Design review of a minibinder against a DUF192 domain-containing protein

The target was a DUF192 domain-containing protein from Candidatus Woesearchaeota archaeon.

Target sequence: MAMKNITRKSKLAECAVMCTSPLQKARGLIFRRRIKDEAYLFIFEKEAYVPLHMLFVFFPIDVLYLDGRKKVVEMKECFAPFAFYQPQKKARYVIELPAGTVKISRTRIGDAISF

Starting binder sequence: DERMRRVMAKLLQIAQDAQRNYPDNPEINRLARELIRLVRYYLEHGDEGILEEIAETFIQLMAAIMESQ

All structures and outcomes here were computed predictions, and none was tested by experiment.

The first mutant changed binder Ile59 to Lys; relative to the starting design, the initial baseline, predicted binding deteriorated. Ile59, on helix 3, had rested against the target's Ala26, Arg27 and Ile30, whereas the mutant could not be placed on the target with confidence. A positive charge probably suited neither the nonpolar side chains there nor the neighboring arginine. Ile59 stayed.

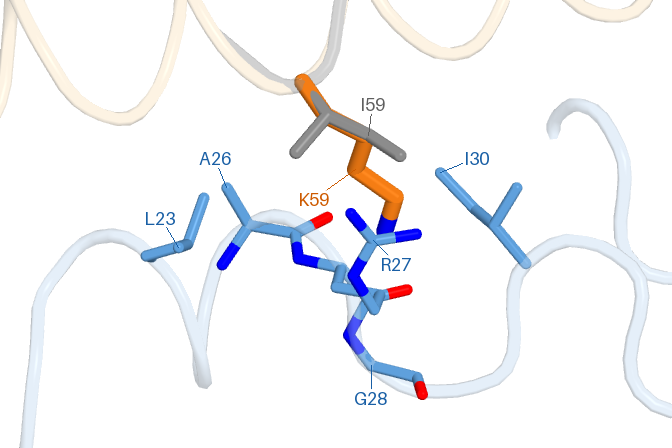
Ile59 to Lys, overlaid on the earlier pose, with the old side chain gray, the new one orange and target residues, including Ala26, Arg27 and Ile30, blue. Each close-up shows one of several predicted models, with close polar atoms joined by dashes; only those that persist from model to model count as bonds in the text.

The model suggested that Val7 to Thr with Glu52 to Arg greatly enhanced recognition of the target. On helix 1, Val7 had touched the target's Leu55, Phe56 and Phe82, and the similarly shaped but more polar threonine kept Leu55 and Phe82. On helix 3, Glu52 had lain against target Phe31, which the arginine only grazed. These contacts did not explain the gain, and neither mutation could be credited alone. Both entered the baseline.

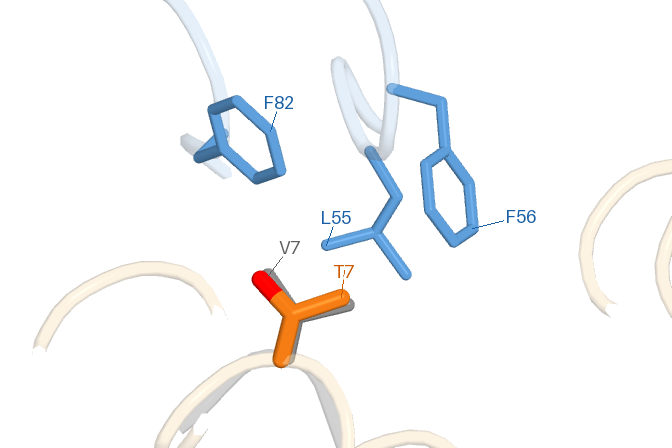
Val7 to Thr beside target Leu55, Phe56 and Phe82.

Ala63 to His, set against the new baseline, gave much weaker predicted binding. Both side chains reached from helix 3 to the target's Pro22 and Leu23, but with histidine present, binder Glu67 lost its contact with Pro22. The larger ring may have held the end of the helix away from the target. Alanine was retained.

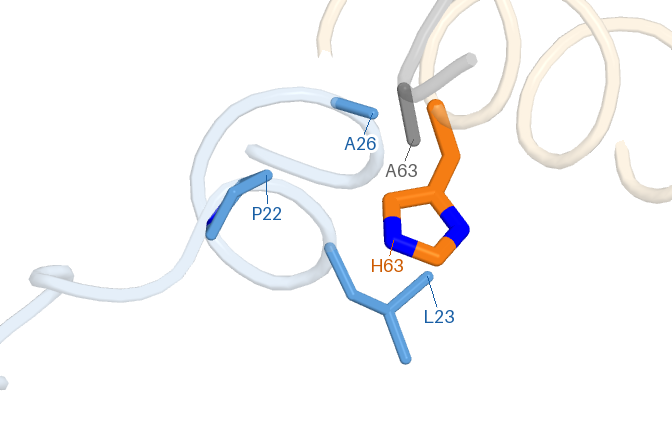
Ala63 to His beside target Pro22, Leu23 and Ala26.

Lys10 to Arg with Met62 to Phe amounted to a large downgrade in predicted binding. Lys10, on helix 1, had leaned on target Phe84, and Met62, on helix 3, had just brushed target Ala26. No reliable bound arrangement emerged for the mutant. A rigid ring may have fitted poorly where flexible methionine had been, but the arginine could also have been responsible. Neither was kept.

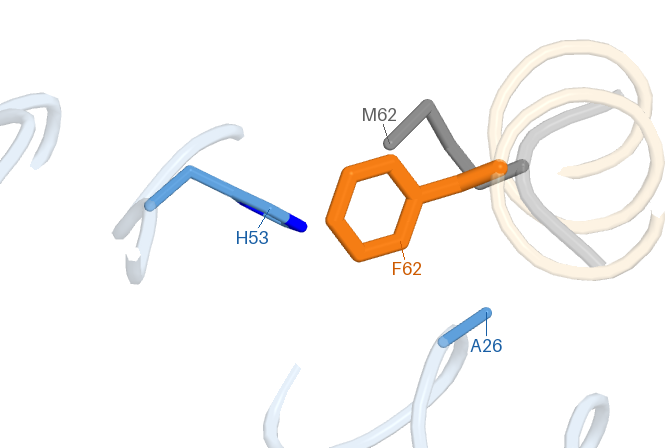
Met62 to Phe near target Ala26 and His53.

The next mutant combined Arg3 to Val with Ala63 to Val; relative to the baseline, modelled binding declined. Position 3, on helix 1, still met target Phe82, and position 63 still met target Pro22 and Leu23, so the contacts offered no clear cause. Crowding at 63 would have agreed with the histidine result, although this pair did not isolate it. The baseline stood.

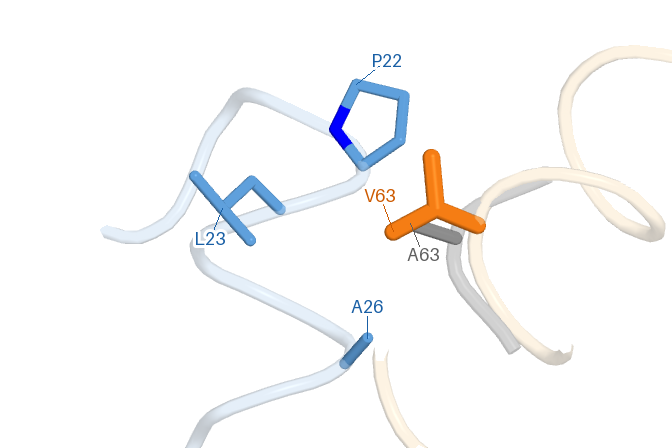
Ala63 to Val beside target Pro22, Leu23 and Ala26.

The model indicated that Arg52 to Ile hindered recognition of the target. Isoleucine, like arginine, only skimmed target Phe31, so a more hydrophobic side chain brought no closer packing. The contacts left the loss unexplained, though a charged residue may have suited this edge of the interface better. Arg52 stayed.

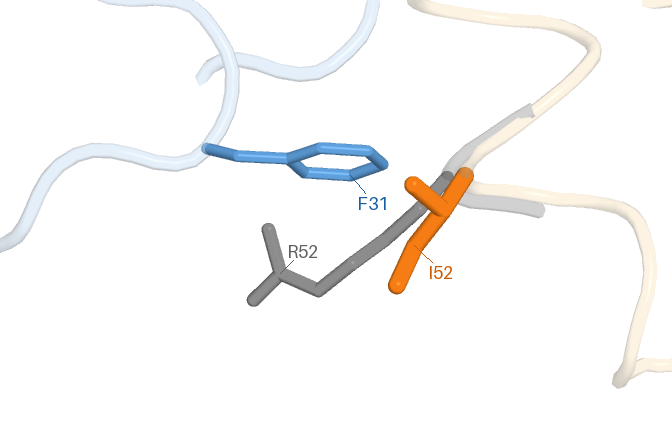
Arg52 to Ile near target Phe31.

Leu51 to Pro with Glu67 to Gln was predicted to bind more weakly than the baseline. Leu51 had lightly touched target Phe31, and proline made similarly faint contact with Phe31 and Phe56. At the other end of helix 3, glutamine loosened the contact that Glu67 had made with target Pro22. Either that loosening or proline's tendency to disturb a helix could have accounted for the result. Both mutations were dropped.

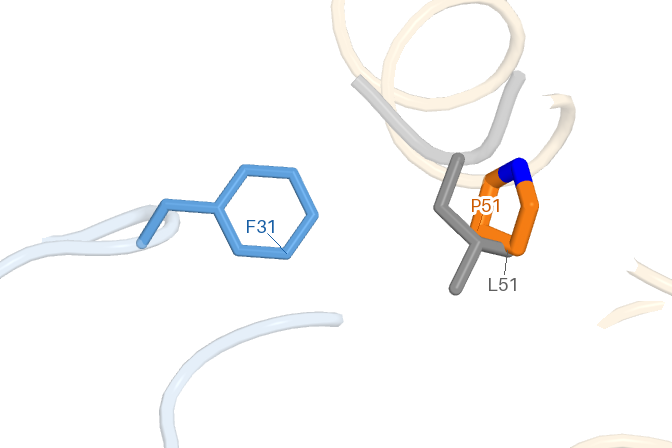
Leu51 to Pro near target Phe31.

Glu56 to Asp with Glu67 to Ile counted as an upgrade to predicted binding. Glu56, on helix 3, had formed a salt bridge with target Arg27, while the shorter aspartate found no lasting partner. Ile67 sat against target Pro22 as the glutamate had. A nonpolar side chain plausibly matched the proline ring better, though the two effects were not separated. The pair was carried forward as the baseline.

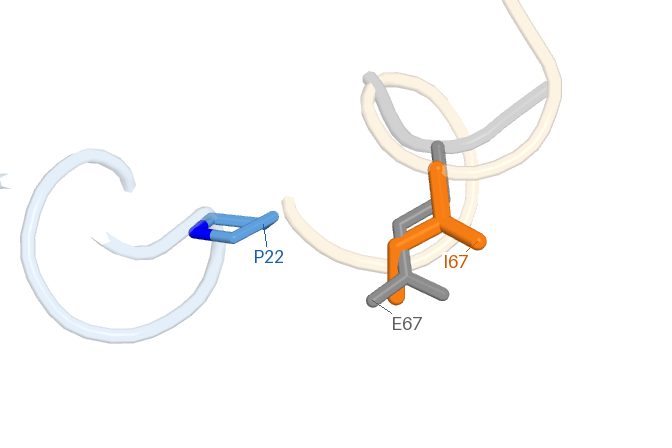
Glu67 to Ile beside target Pro22.

With Leu51 to Phe and Ile59 to Val, computed binding fell sharply from that baseline. Leu51 had been in glancing contact with target Phe31 and Phe56, and phenylalanine grazed only Phe31. Valine, a carbon smaller than isoleucine, kept target Ala26 and Arg27 but no longer reached Ile30. Binder Asp56 gained a salt bridge to Arg27, while binder Ala63 lost target Leu23. Thinner nonpolar packing was a likely cause, and neither mutation was adopted.

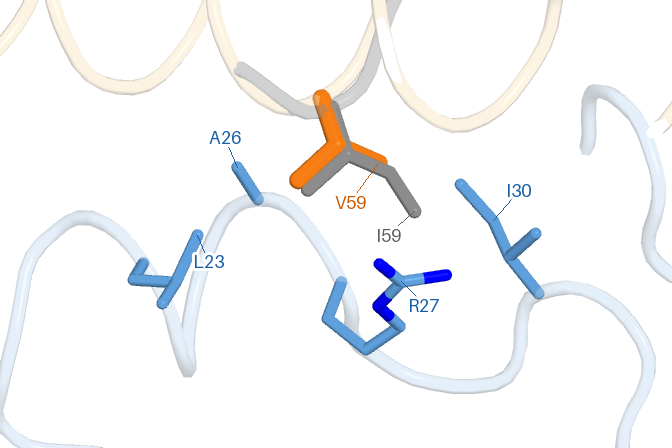
Ile59 to Val among target Leu23, Ala26, Arg27 and Ile30.

According to the model, Met66 to Phe severely hindered recognition of the target. Near the end of helix 3, both residues lay against the target's Pro22, Lys25 and Ala26, so no lost partner explained the drop. Methionine's flexible chain may have followed the surface of this target helix in a way that a flat ring could not. Met66 remained.

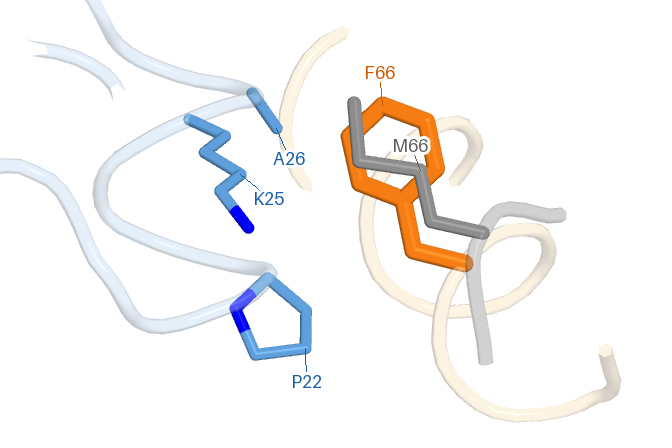
Met66 to Phe beside target Pro22, Lys25 and Ala26.

Compared with the baseline, Ala55 to Leu came out far weaker in predicted binding. Ala55, on helix 3, had nestled against target Phe31 and Phe56, and with leucine the model settled on no dependable complex. Those aromatic rings probably left room for little more than a methyl group, even though leucine was also nonpolar. The mutation was discarded.

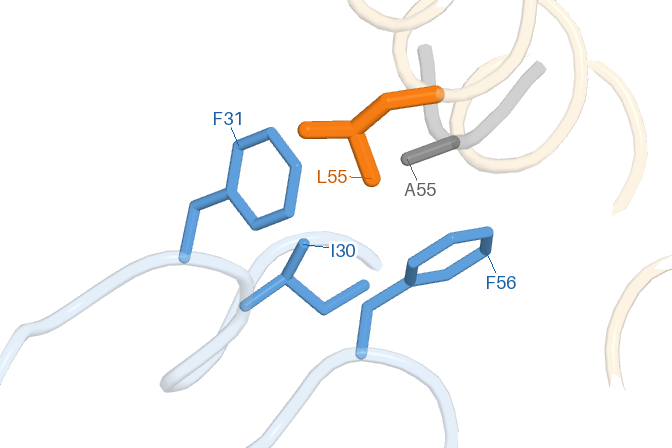
Ala55 to Leu among target Ile30, Phe31 and Phe56.

Arg52 to Lys with Phe58 to Trp represented a major downgrade in modelled binding. In this baseline Arg52 rested on target Phe31, which lysine scarcely reached. Phe58, on helix 3, had contacted target Ile30, His53 and Leu55. Tryptophan exchanged Ile30 for Phe56 and added a hydrogen bond to His53, and binder Met62 settled against target Ala26 and His53. The losses at Ile30 and Phe31 may have outweighed these additions. The baseline was unchanged.

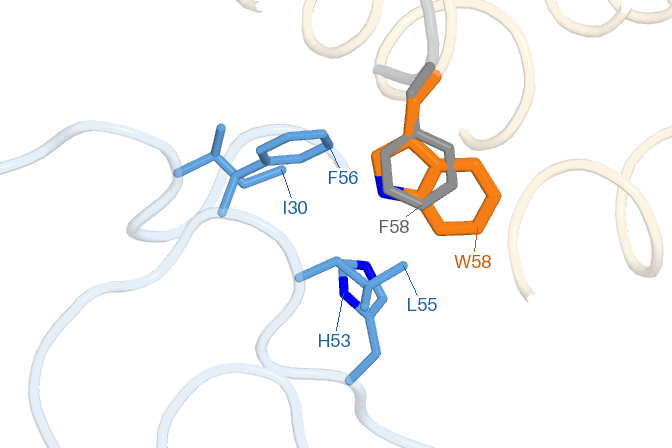
Phe58 to Trp among target Ile30, His53, Leu55 and Phe56.

Another mutant paired Phe58 to Tyr with Met66 to Phe; relative to the baseline, predicted binding deteriorated. Tyrosine kept target Ile30 and His53 and hydrogen-bonded to the histidine, but lost Leu55. Phe66 again shared methionine's target partners, Pro22, Lys25 and Ala26. Because Met66 to Phe alone had cost more, tyrosine may have offset some of the damage, but it was never tried by itself. Neither was retained.

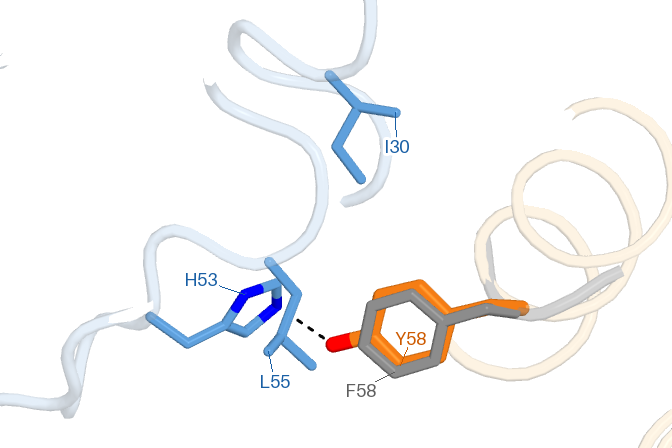
Phe58 to Tyr beside target Ile30, His53 and Leu55.

The model suggested that Ile59 to Trp with Ala63 to Leu greatly impaired recognition of the target. The original residues had together covered target Pro22, Leu23, Ala26, Arg27 and Ile30, and the mutant's position on the target was left uncertain. Enlarging side chains on consecutive turns probably kept helix 3 from seating, in line with the earlier losses when position 63 grew. Ile59 and Ala63 stayed.

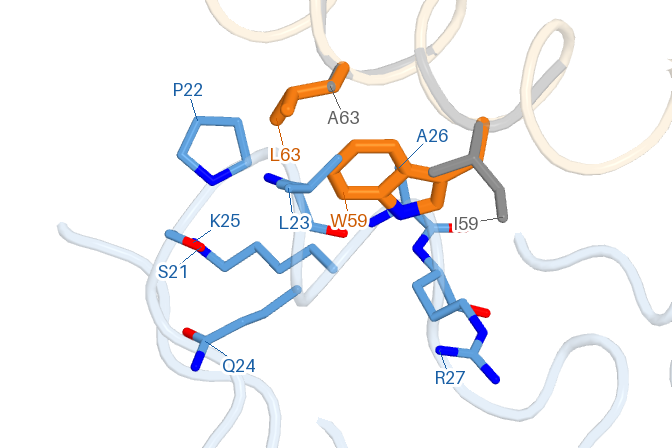
Ile59 to Trp and Ala63 to Leu, overlaid on the earlier pose, along target Ser21 through Arg27.

Lys10 to Tyr, set against the baseline, gave stronger predicted binding. Lysine had met only target Phe84, whereas tyrosine lay against both Phe84 and Leu55. Binder Phe58 gave up its own contact with Leu55. The aromatic ring likely covered these hydrophobic loop residues better than a slender, charged chain had. Tyr10 joined the baseline.

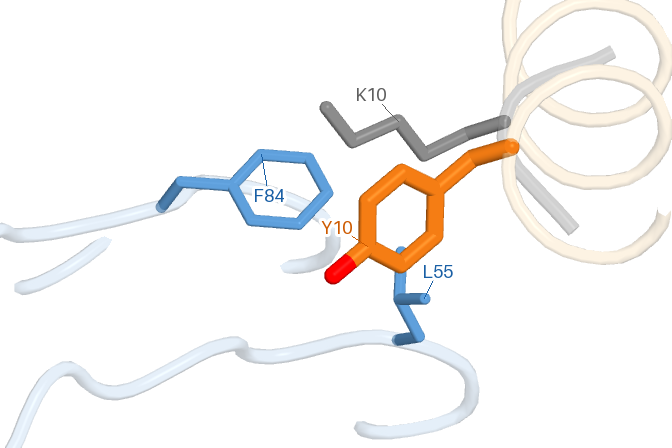
Lys10 to Tyr beside target Leu55 and Phe84.

Leu51 to Ile with Asp56 to Glu was a downgrade in computed binding. Where leucine had only brushed target Phe31 and Phe56, isoleucine made firm contact with Phe56, as did binder Met8. Glutamate restored the salt bridge to target Arg27. These apparent gains did not explain the outcome, but once again the design with that salt bridge fared less well. Both mutations were set aside.

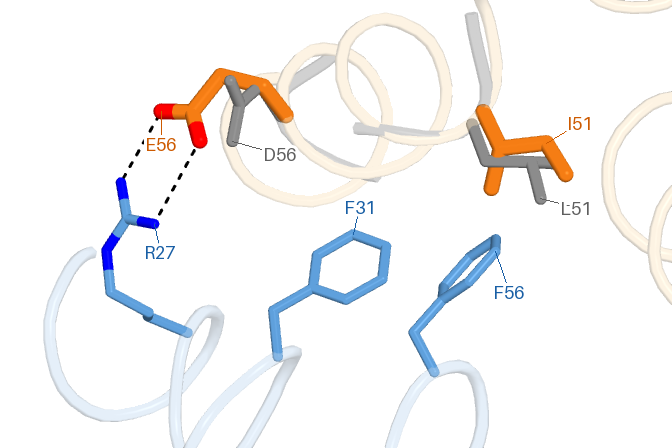
Leu51 to Ile and Asp56 to Glu near target Arg27, Phe31 and Phe56.

With Gly49 to Ser, predicted binding stayed about level with the baseline. Neither residue, near the start of helix 3, kept any sustained contact with the target, which probably explained why a small polar side chain made so little difference. The baseline kept glycine.

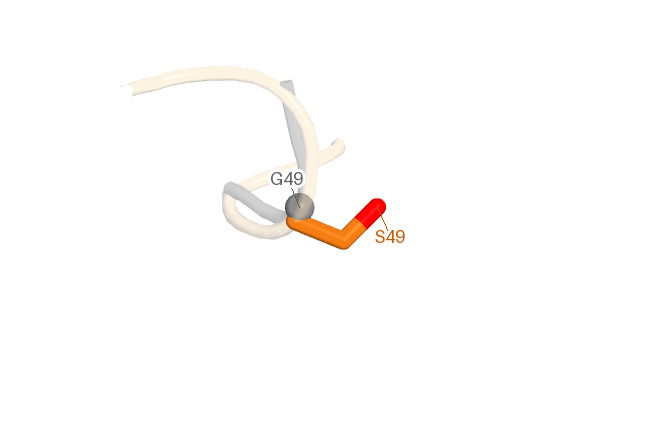
Gly49 to Ser, with no target residue close enough to be drawn.

The best design overall carried Val7 to Thr, Lys10 to Tyr, Glu52 to Arg, Glu56 to Asp and Glu67 to Ile. It was predicted to bind far better than the starting design, and its interface was modelled with confidence.

Final binder sequence: DERMRRTMAYLLQIAQDAQRNYPDNPEINRLARELIRLVRYYLEHGDEGILREIADTFIQLMAAIMISQ

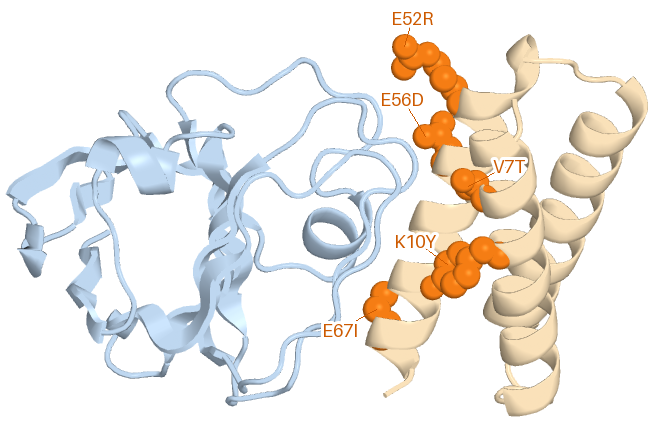
The whole final complex, with the target pale blue, the binder pale orange and the side chains that differ from the start shown as orange spheres.

Overall, the predictions favored a closely fitted, mostly nonpolar face built from binder helices 1 and 3. On helix 1, Arg3, Met4, Thr7, Tyr10 and Leu11 covered the target's loop residues Leu55, Phe56, Phe82 and Phe84. The aromatic Tyr10 was the only gain traced to a single mutation. Thr7 arrived together with Arg52, and arginine was preferred to isoleucine beside target Phe31.

On helix 3, the predictions favored small side chains at Ala55, against target Phe31 and Phe56, and at Ala63, against target Pro22 and Leu23. They favored branched, nonpolar Ile59 reaching target Ile30, and flexible Met66 along the target helix. Binder Ile54 on target Phe56, aromatic Phe58 on target Ile30 and His53, and nonpolar Ile67 on target Pro22 completed the face.

The changes to avoid were added bulk at binder positions 55 and 63, lysine at 59 and phenylalanine at 66. Resizing Ile59, replacing Leu51, and placing tryptophan at 58 or phenylalanine at 62 also accompanied predicted losses, though only in paired mutants. The salt bridge to target Arg27 appeared dispensable, and neither mutant with a hydrogen bond to target His53 beat its baseline, so the predictions seemed to reward shape fit more than added polar contacts.